Mutations in a minibinder against an ArsR-type protein

The target was an HTH arsR-type domain-containing protein from Verrucomicrobiota, possibly represented by a single domain.

Target sequence: MQSVAPPQPTLWRTCRVLANPLRLQMFGLLLRRPGQTVSAVADHLHQPLALTSLYLRALEARSLLTVRRTGRWVSYRPSPATEPSPSAGLLVALRAAFQHEAEPVETIFRLATAFTHPRRIELFRLLKTGPRKLGQLRAAAHISAWASLRHLKKLEARGFITRQEGLYAVAERTDGLGQELARLAAQ

Starting minibinder sequence: MSELEELAAFFERFKPLLRRFVESILGVEVSDEELKEVLIEIYNAGEFEDFRYDFEIDELEEELQ

Folding the sequences together gives this model.
């Protein structure tokens, strides 16, 4: 029986966790004030304890937070933005967004929504190998026209692809978070 | 069945988002009945849950704005 290698954080799952404004507010709070207990986070954000616990666990499951347990105390801090952290590059980009963006929660949310679906990531990867028309993308990914168009419109709306006379192509990005998300989607 | 109930709930909740999407693709106004036909096509293609999730995200984005 073959042993299964430990999974890397799956991008679309991580993006689904990031595509929630309250979870982003919790992450941002912990960047500013690391090592807080679940109840301290819940109190700061005026949120129920159970919901806060669930959301912090979701962030920890994507290696964005680490958890420390001392007796009955459970506290969280951001994961290191350095190797060997599995999410080091993404953590660098997220920290920079919280430091430098006027509206970091909205910015991160909008960009994360580009890659919240495995089929949308697959379409983006296909385009990394060269420009394609809708028919080529639909055939290669085995999805309906409606689904293809929905995914492509989302990627275009978030600035990850362009469309010119029916030809789709990867767009160049200049922002750190967008560049890191595109790099992860292309892997 | 729960299938029919699921489609009806989707339509009631997400009709404006579905309309905007479909009309943006077709370039013309469509009726509620035409939107229901599109929804059935999405369902029969096995893509219903993916669209529901995406539209839930669109709702969150609108609330954030």
């Amino acid at each position: 029986m073959q042993s299964v290698a430990p999974p890397q954080p799956t991008l679309w799952r991580t993006c689904r966790v990031l595509a929630n404004p309250l979870r982003l507010q919790m992450f941002g709070l912990l960047l500013r004030r690391p090592g807080q207990t679940v109840s301290a986070v819940a109190d700061h954000l005026h949120q129920p304890l159970a919901l806060t616990s669930l959301y912090l666990r979701a962030l920890e499951a994507r290696s964005l937070l680490t958890v420390r347990r001392t007796g009955r105390w459970v506290s969280y801090r951001p994961s290191p933005a350095t190797e060997p952290s599995p999410s080091a590059g993404l953590l660098v980009a997220l920290r920079a967004a919280f430091q430098h963006e006027a509206e970091p929660v909205e910015t991160i949310f909008r960009l994360a929504t580009a890659f919240t679906h495995p089929r949308r990531i697959e379409l983006f990867r296909l385009l990394k190998t060269g420009p394609r028309k809708l028919g080529q993308l639909r055939a290669a990914a085995h999805i309906s026209a409606w689904a293809s168009l929905r995914h492509l419109k989302k990627l275009e709306a978030r600035g990850f692809i362009t469309r010119q006379e029916g030809l789709y192509a990867v767009a160049e990005r200049t922002d750190g978070l967008g560049q890191e998300l595109a790099r992860l989607a292309a892997q | 069945m729960s299938e029919l109930e699921e489609l009806a709930a989707f339509f009631e909740r997400f009709k404006p988002l579905l309309r905007r999407f479909v009309e943006s693709i077709l370039g013309v106004e469509v009726s509620d009945e035409e939107l229901k036909e599109v929804l059935i096509e999405i369902y029969n293609a096995g893509e219903f849950e993916d669209f529901r999730y995406d539209f839930e995200i669109d709702e969150l984005e609108e609330e954030l704005q």

All structures and effects on binding described here were computed, and none was measured.

The first mutant of the starting design was F21V+D58A. In binder helix 1, F21 had rested against the target's W146, L149, R150 and K153, while D58 in helix 3 had formed salt bridges with target R150 and K154. Computed binding fell sharply, and the starting design remained the incumbent. No reliable pose was obtained, so the cost of shrinking the aromatic side chain could not be separated from that of removing the charge.

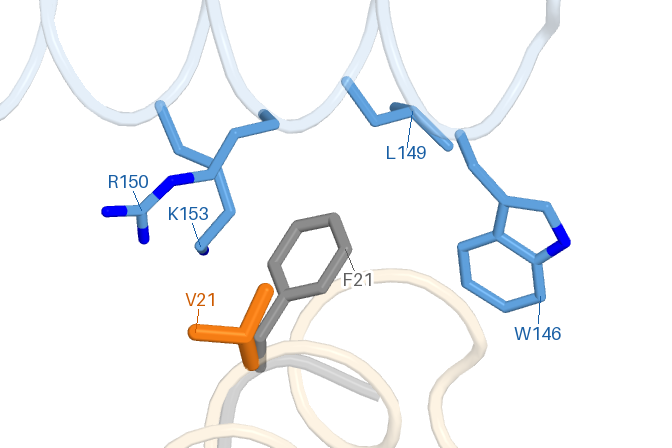
F21V overlaid on the earlier pose beside W146, L149, R150 and K153, with the old side chain gray, the new one orange and target residues blue. Throughout, dashed lines are the polar contacts of just the one model drawn; the description keeps to bonds found in a majority of the models.

L17Y+I25V altered helix 1, where L17 had no persistent contact and I25 lay against target W146, L149 and K153. This mutant ranked higher and became the incumbent. V25 kept the same partners, Y17 made no lasting contact, and the backbone of binder D50 gained a hydrogen bond to target H117. Valine was apparently large enough for this patch, but the contacts did not reveal which mutation helped.

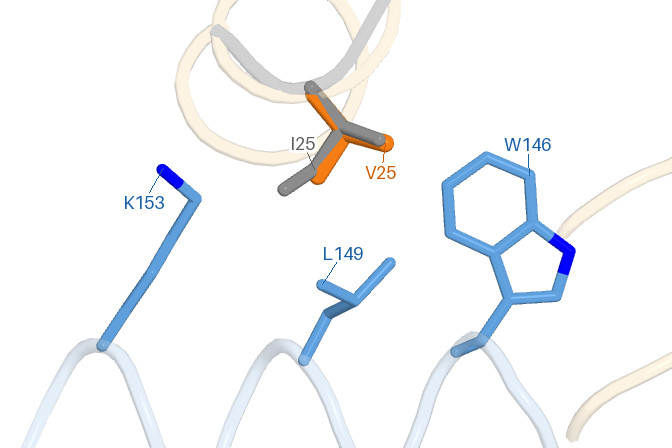
I25V with target W146, L149 and K153.

In A45E+D54E, the helix 2 alanine had only grazed target S144, whereas D54 in helix 3 had paired with target R120 and R150. The result was a large predicted loss. The binder shifted, E45 found no steady partner, and E54 paired with R120 and K154, giving up R150. Binder L26 also left target W146, and E47 lost its hydrogen bond to the target's S144 backbone. Glutamate has the charge of aspartate but an extra methylene, which may have been too much reach here, although A45E could also have contributed.

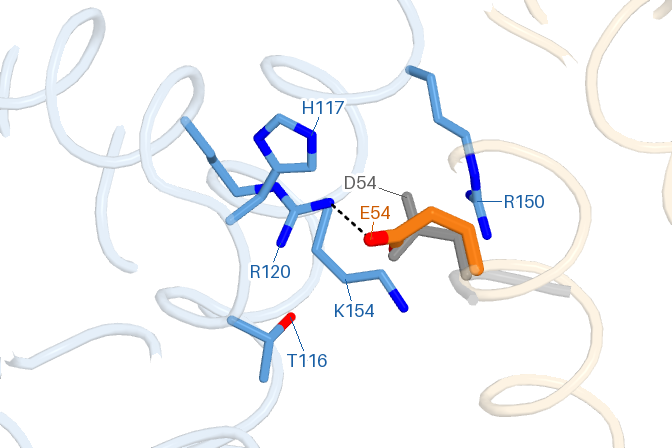
D54E among target H117, R120, R150 and K154.

E47L+D50S removed two acids from helix 3. E47 had hydrogen-bonded to the side chain and backbone of target S144 and touched A147, and D50 had leaned on target H117 with a backbone hydrogen bond. The mutant ranked far below the incumbent. It adopted a different pose, with L47 against target P48 and S50 bonded to target N20. Leucine cannot accept hydrogen bonds, so the loss of the S144 anchor was a plausible cause.

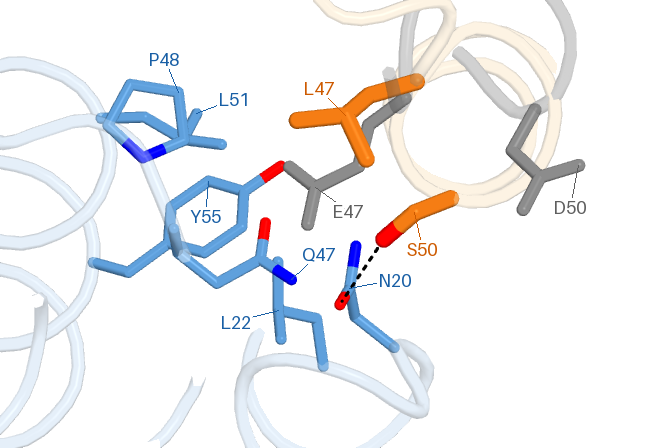
E47L+D50S, with the two binders overlaid, near target N20 and P48.

F55H+E59P also lay in helix 3, where F55 had contacted target R150 and E59 had no regular partner. Computed binding dropped steeply, and the model could not place the binder with confidence. Proline lacks the amide hydrogen that a helix needs and may have distorted this one, while histidine offers a smaller, more polar face to the arginine. Either could have been responsible.

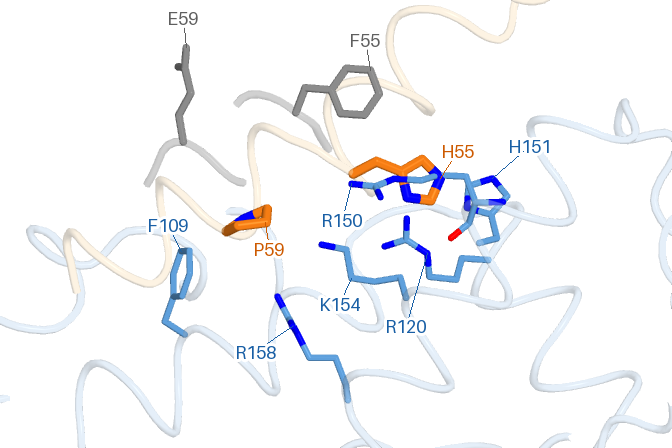
F55H+E59P overlaid on the earlier pose, with target F109, R150, K154 and R158.

Y53S+E61R replaced a helix 3 tyrosine that had lain against target R16, T116 and H117, and a glutamate that had touched target F109 and paired with R110 and R158. The pair was expected to hurt binding greatly. The binder took up another pose, in which S53 bonded to target R150 and R61 met W146. Placing a positive charge opposite arginines, while also removing an aromatic ring, probably made the original arrangement unfavorable.

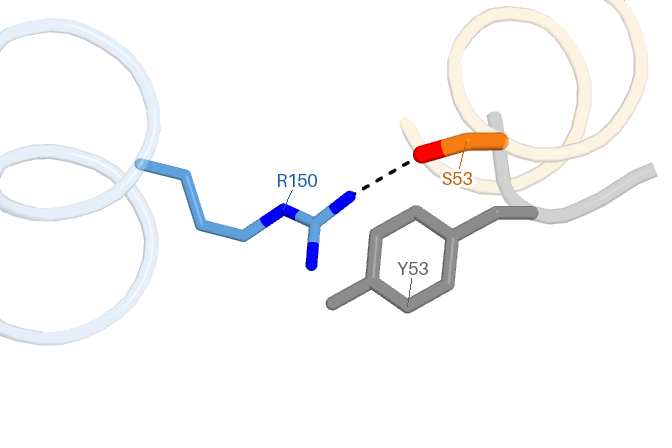
Y53S, with the two binders overlaid, beside target R150.

D50S+Y53L changed both of the helix 3 residues beside target H117, with Y53 also covering R16 and T116. It ranked lower than the incumbent, though the drop was less severe than the earlier ones. S50 hydrogen-bonded to target H117 and R150, but L53 retained only R16. Binder I42, I57 and L60 gained contacts, while E41 stopped resting on target W146 and E47 lost its bond to the S144 backbone. Leucine seemed an incomplete substitute for the broad tyrosine ring.

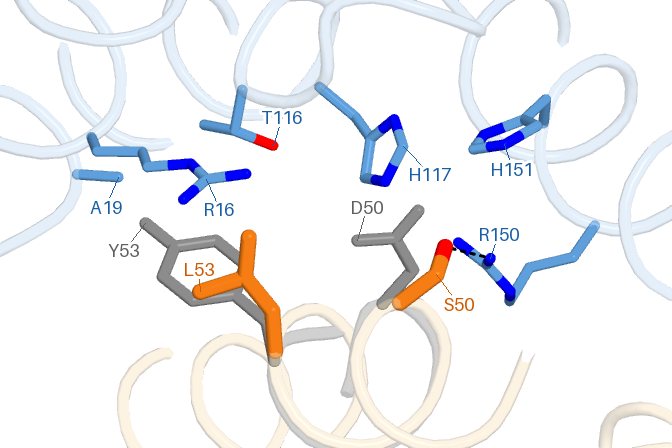
D50S+Y53L with target R16, T116, H117 and R150.

V38I+E47M combined a change in helix 2, where V38 had touched target W146, with replacement of the glutamate bonded to target S144. A large predicted loss followed. The pose shifted and neither new residue held a contact. Binder E41 came away from W146, and Y53 from target H117. Methionine approaches glutamate in length but lacks its carboxylate, again suggesting that position 47 needed polar bonds.

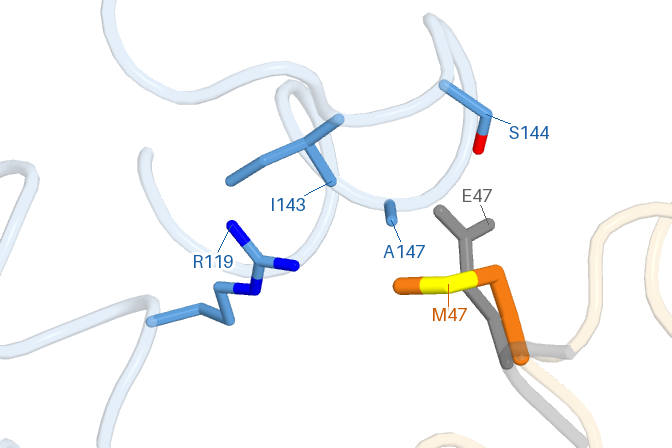
E47M near target I143, S144 and A147.

V38I+Y53F added a methyl group to the valine on target W146 and took the hydroxyl from the tyrosine on target R16, T116 and H117. Computed binding went down markedly. I38 still touched W146, but binder E41 no longer rested against it. F53 kept R16 and T116 without H117, and binder D50 exchanged its backbone bond to H117 for a side-chain one. Crowding at the tryptophan or the missing hydroxyl might have explained the loss.

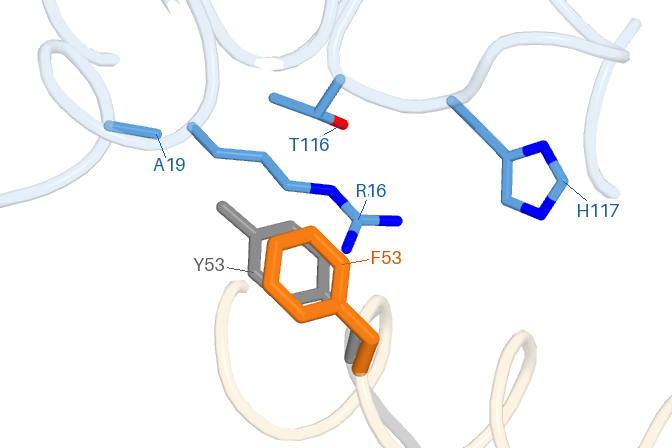
Y53F with target R16, T116 and H117.

In E41N+Y53K, the helix 2 glutamate had lain against target W146 and hydrogen-bonded to it, and the tyrosine had spanned target R16, T116 and H117. This mutant ranked much lower. In its altered pose, N41 met target P48 and K53 had no stable partner. Asparagine may have been too short to preserve the W146 interaction, and lysine was probably unwelcome beside R16.

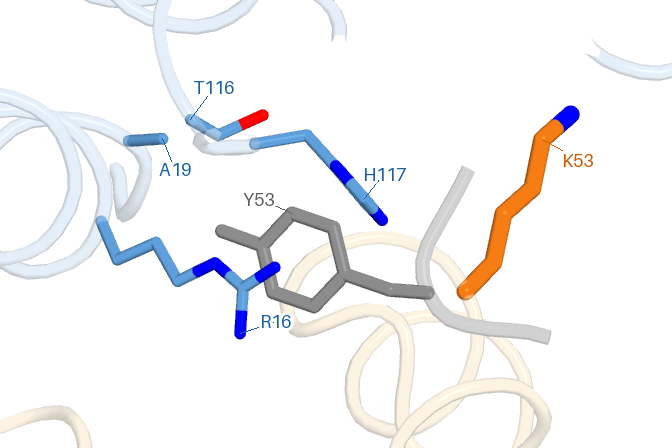
Y53K and target R16, T116 and H117.

I42V+L64M involved a helix 2 isoleucine that only brushed target W146 and a leucine near the end of helix 3 that sat on target P21 and F109. Computed binding went up, and the mutant replaced the incumbent. M64 kept both partners and reached target E106, while V42 lightly touched S144, W146 and A147. Binder E41 now bonded to the W146 backbone instead of its side chain, D50 paired with target R16, and D54 met H117, although F51 left W146. A flexible methionine may have fitted its patch better, or the smaller valine may have let helix 2 settle.

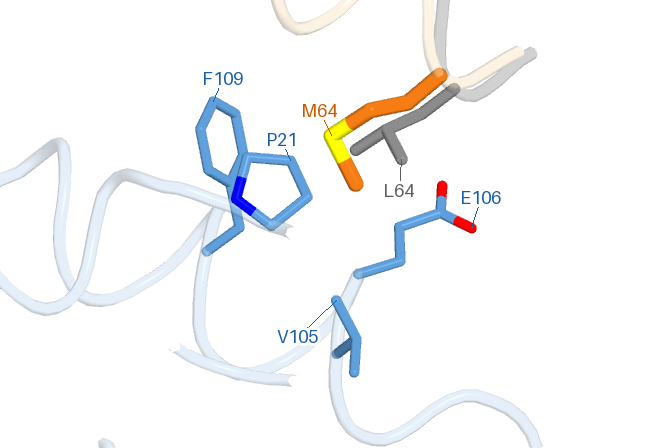
L64M with target P21, V105, E106 and F109.

E41R+E47M was made on this new incumbent. E41 had been hydrogen-bonded to the backbone of target A145 and W146, and E47 to target S144. The predicted loss was large. R41 scarcely reached W146, and M47 lay against target R119, I143 and A147 without hydrogen bonds. Binder D50 also lost its bonds to target R16 and H117. Carboxylates suit the exposed backbone amides at the start of a helix, such as the target helix beginning at A145, and nonpolar contact apparently could not compensate.

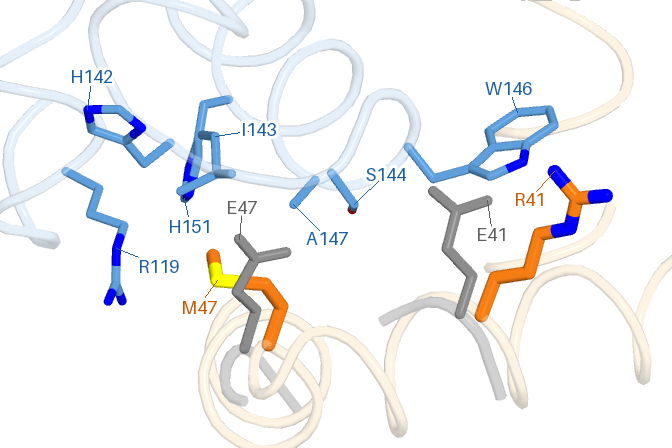
E41R+E47M with target R119, I143, S144, W146 and A147.

A45V+E47A enlarged the alanine that skimmed target S144 and truncated the glutamate that bonded to it and touched I143 and A147. The mutant fell far down the ranking. The binder moved, neither new side chain kept a partner, E41 lost its backbone bond and packing at target W146, and D50 separated from target R16. Small and large nonpolar residues had now both accompanied losses at position 47, pointing to the carboxylate, though it was never changed alone.

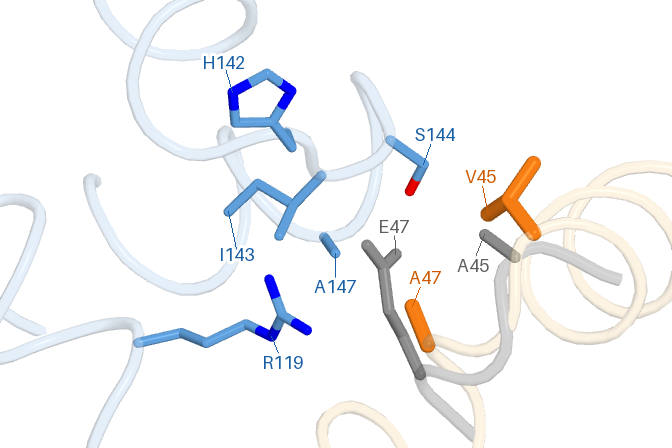
A45V+E47A near target I143, S144 and A147.

V38I+D54E lengthened the valine against target W146 and the aspartate that now touched target H117 and paired with R120, R150 and K154. These conservative mutations were expected to hurt severely. E54 stayed in contact with R150 but kept a salt bridge only to R120. I38 remained on W146, while binder E41 lost its packing there, as in every mutant containing V38I. Both sites seemed sensitive to even one added carbon.

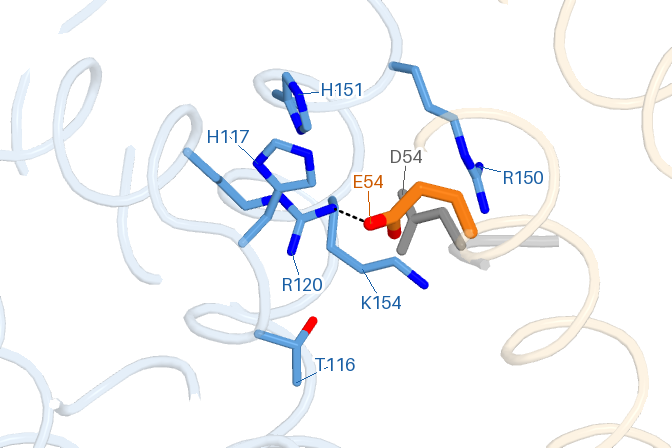
D54E with target H117, R120, R150 and K154.

V28R+I57L changed a loop valine with no consistent target contact and a helix 3 isoleucine lying on target T113 and T116. It gave a predicted gain and became the incumbent. L57 kept the threonines and extended to target F109, and binder E61 gained packing against target R110, while D54 lost its packing against R150. R28 made no steady contact. Leucine branches farther from the backbone and favors helices more than isoleucine does, which may have helped, but an indirect effect of R28 could not be excluded.

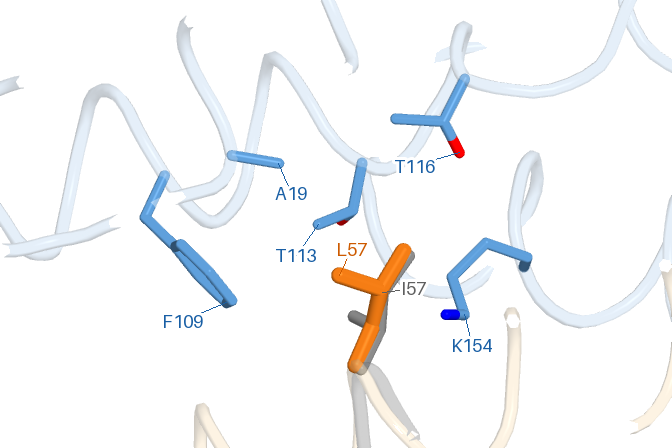
I57L with target F109, T113 and T116.

The best design overall carried L17Y+I25V+V28R+I42V+I57L+L64M. It ranked far above the starting design, and its interface was predicted with confidence.

Final sequence: MSELEELAAFFERFKPYLRRFVESVLGREVSDEELKEVLIEVYNAGEFEDFRYDFELDELEEEMQ

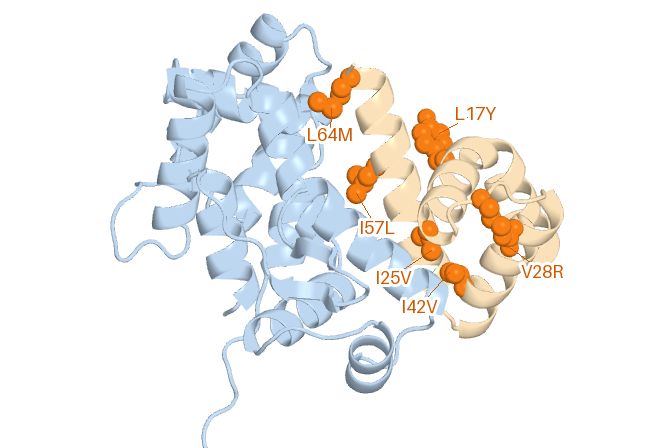
The final complex, with the target pale blue, the binder pale orange and side chains that differ from the start as orange spheres.

Because mutations came in pairs, the preferences of single positions remained inferences. The predictions favored a hydrophobic cradle for target W146, built from binder F21, V22, V25, L26 and V38, with valine also accommodated at nearby position 42. They favored a second nonpolar surface, formed by binder L57, L60 and M64, around target F109 and P21. Binder F51 and F55 lay against target R150, and tyrosine at position 53 was preferred beside target R16 and H117.

The remaining interface called for precisely placed acids. Binder E41 and E47 bonded to the target's S144 to W146 segment, D50 paired with R16, D54 and D58 served the basic cluster of R120, R150 and K154, and E61 paired with R110 and R158. The predictions argued against neutralizing or reversing these charges, lengthening D54, enlarging V38, shrinking F21, replacing Y53 or putting proline in helix 3. They favored modest reshaping of aliphatic side chains around an intact set of acidic and aromatic anchors.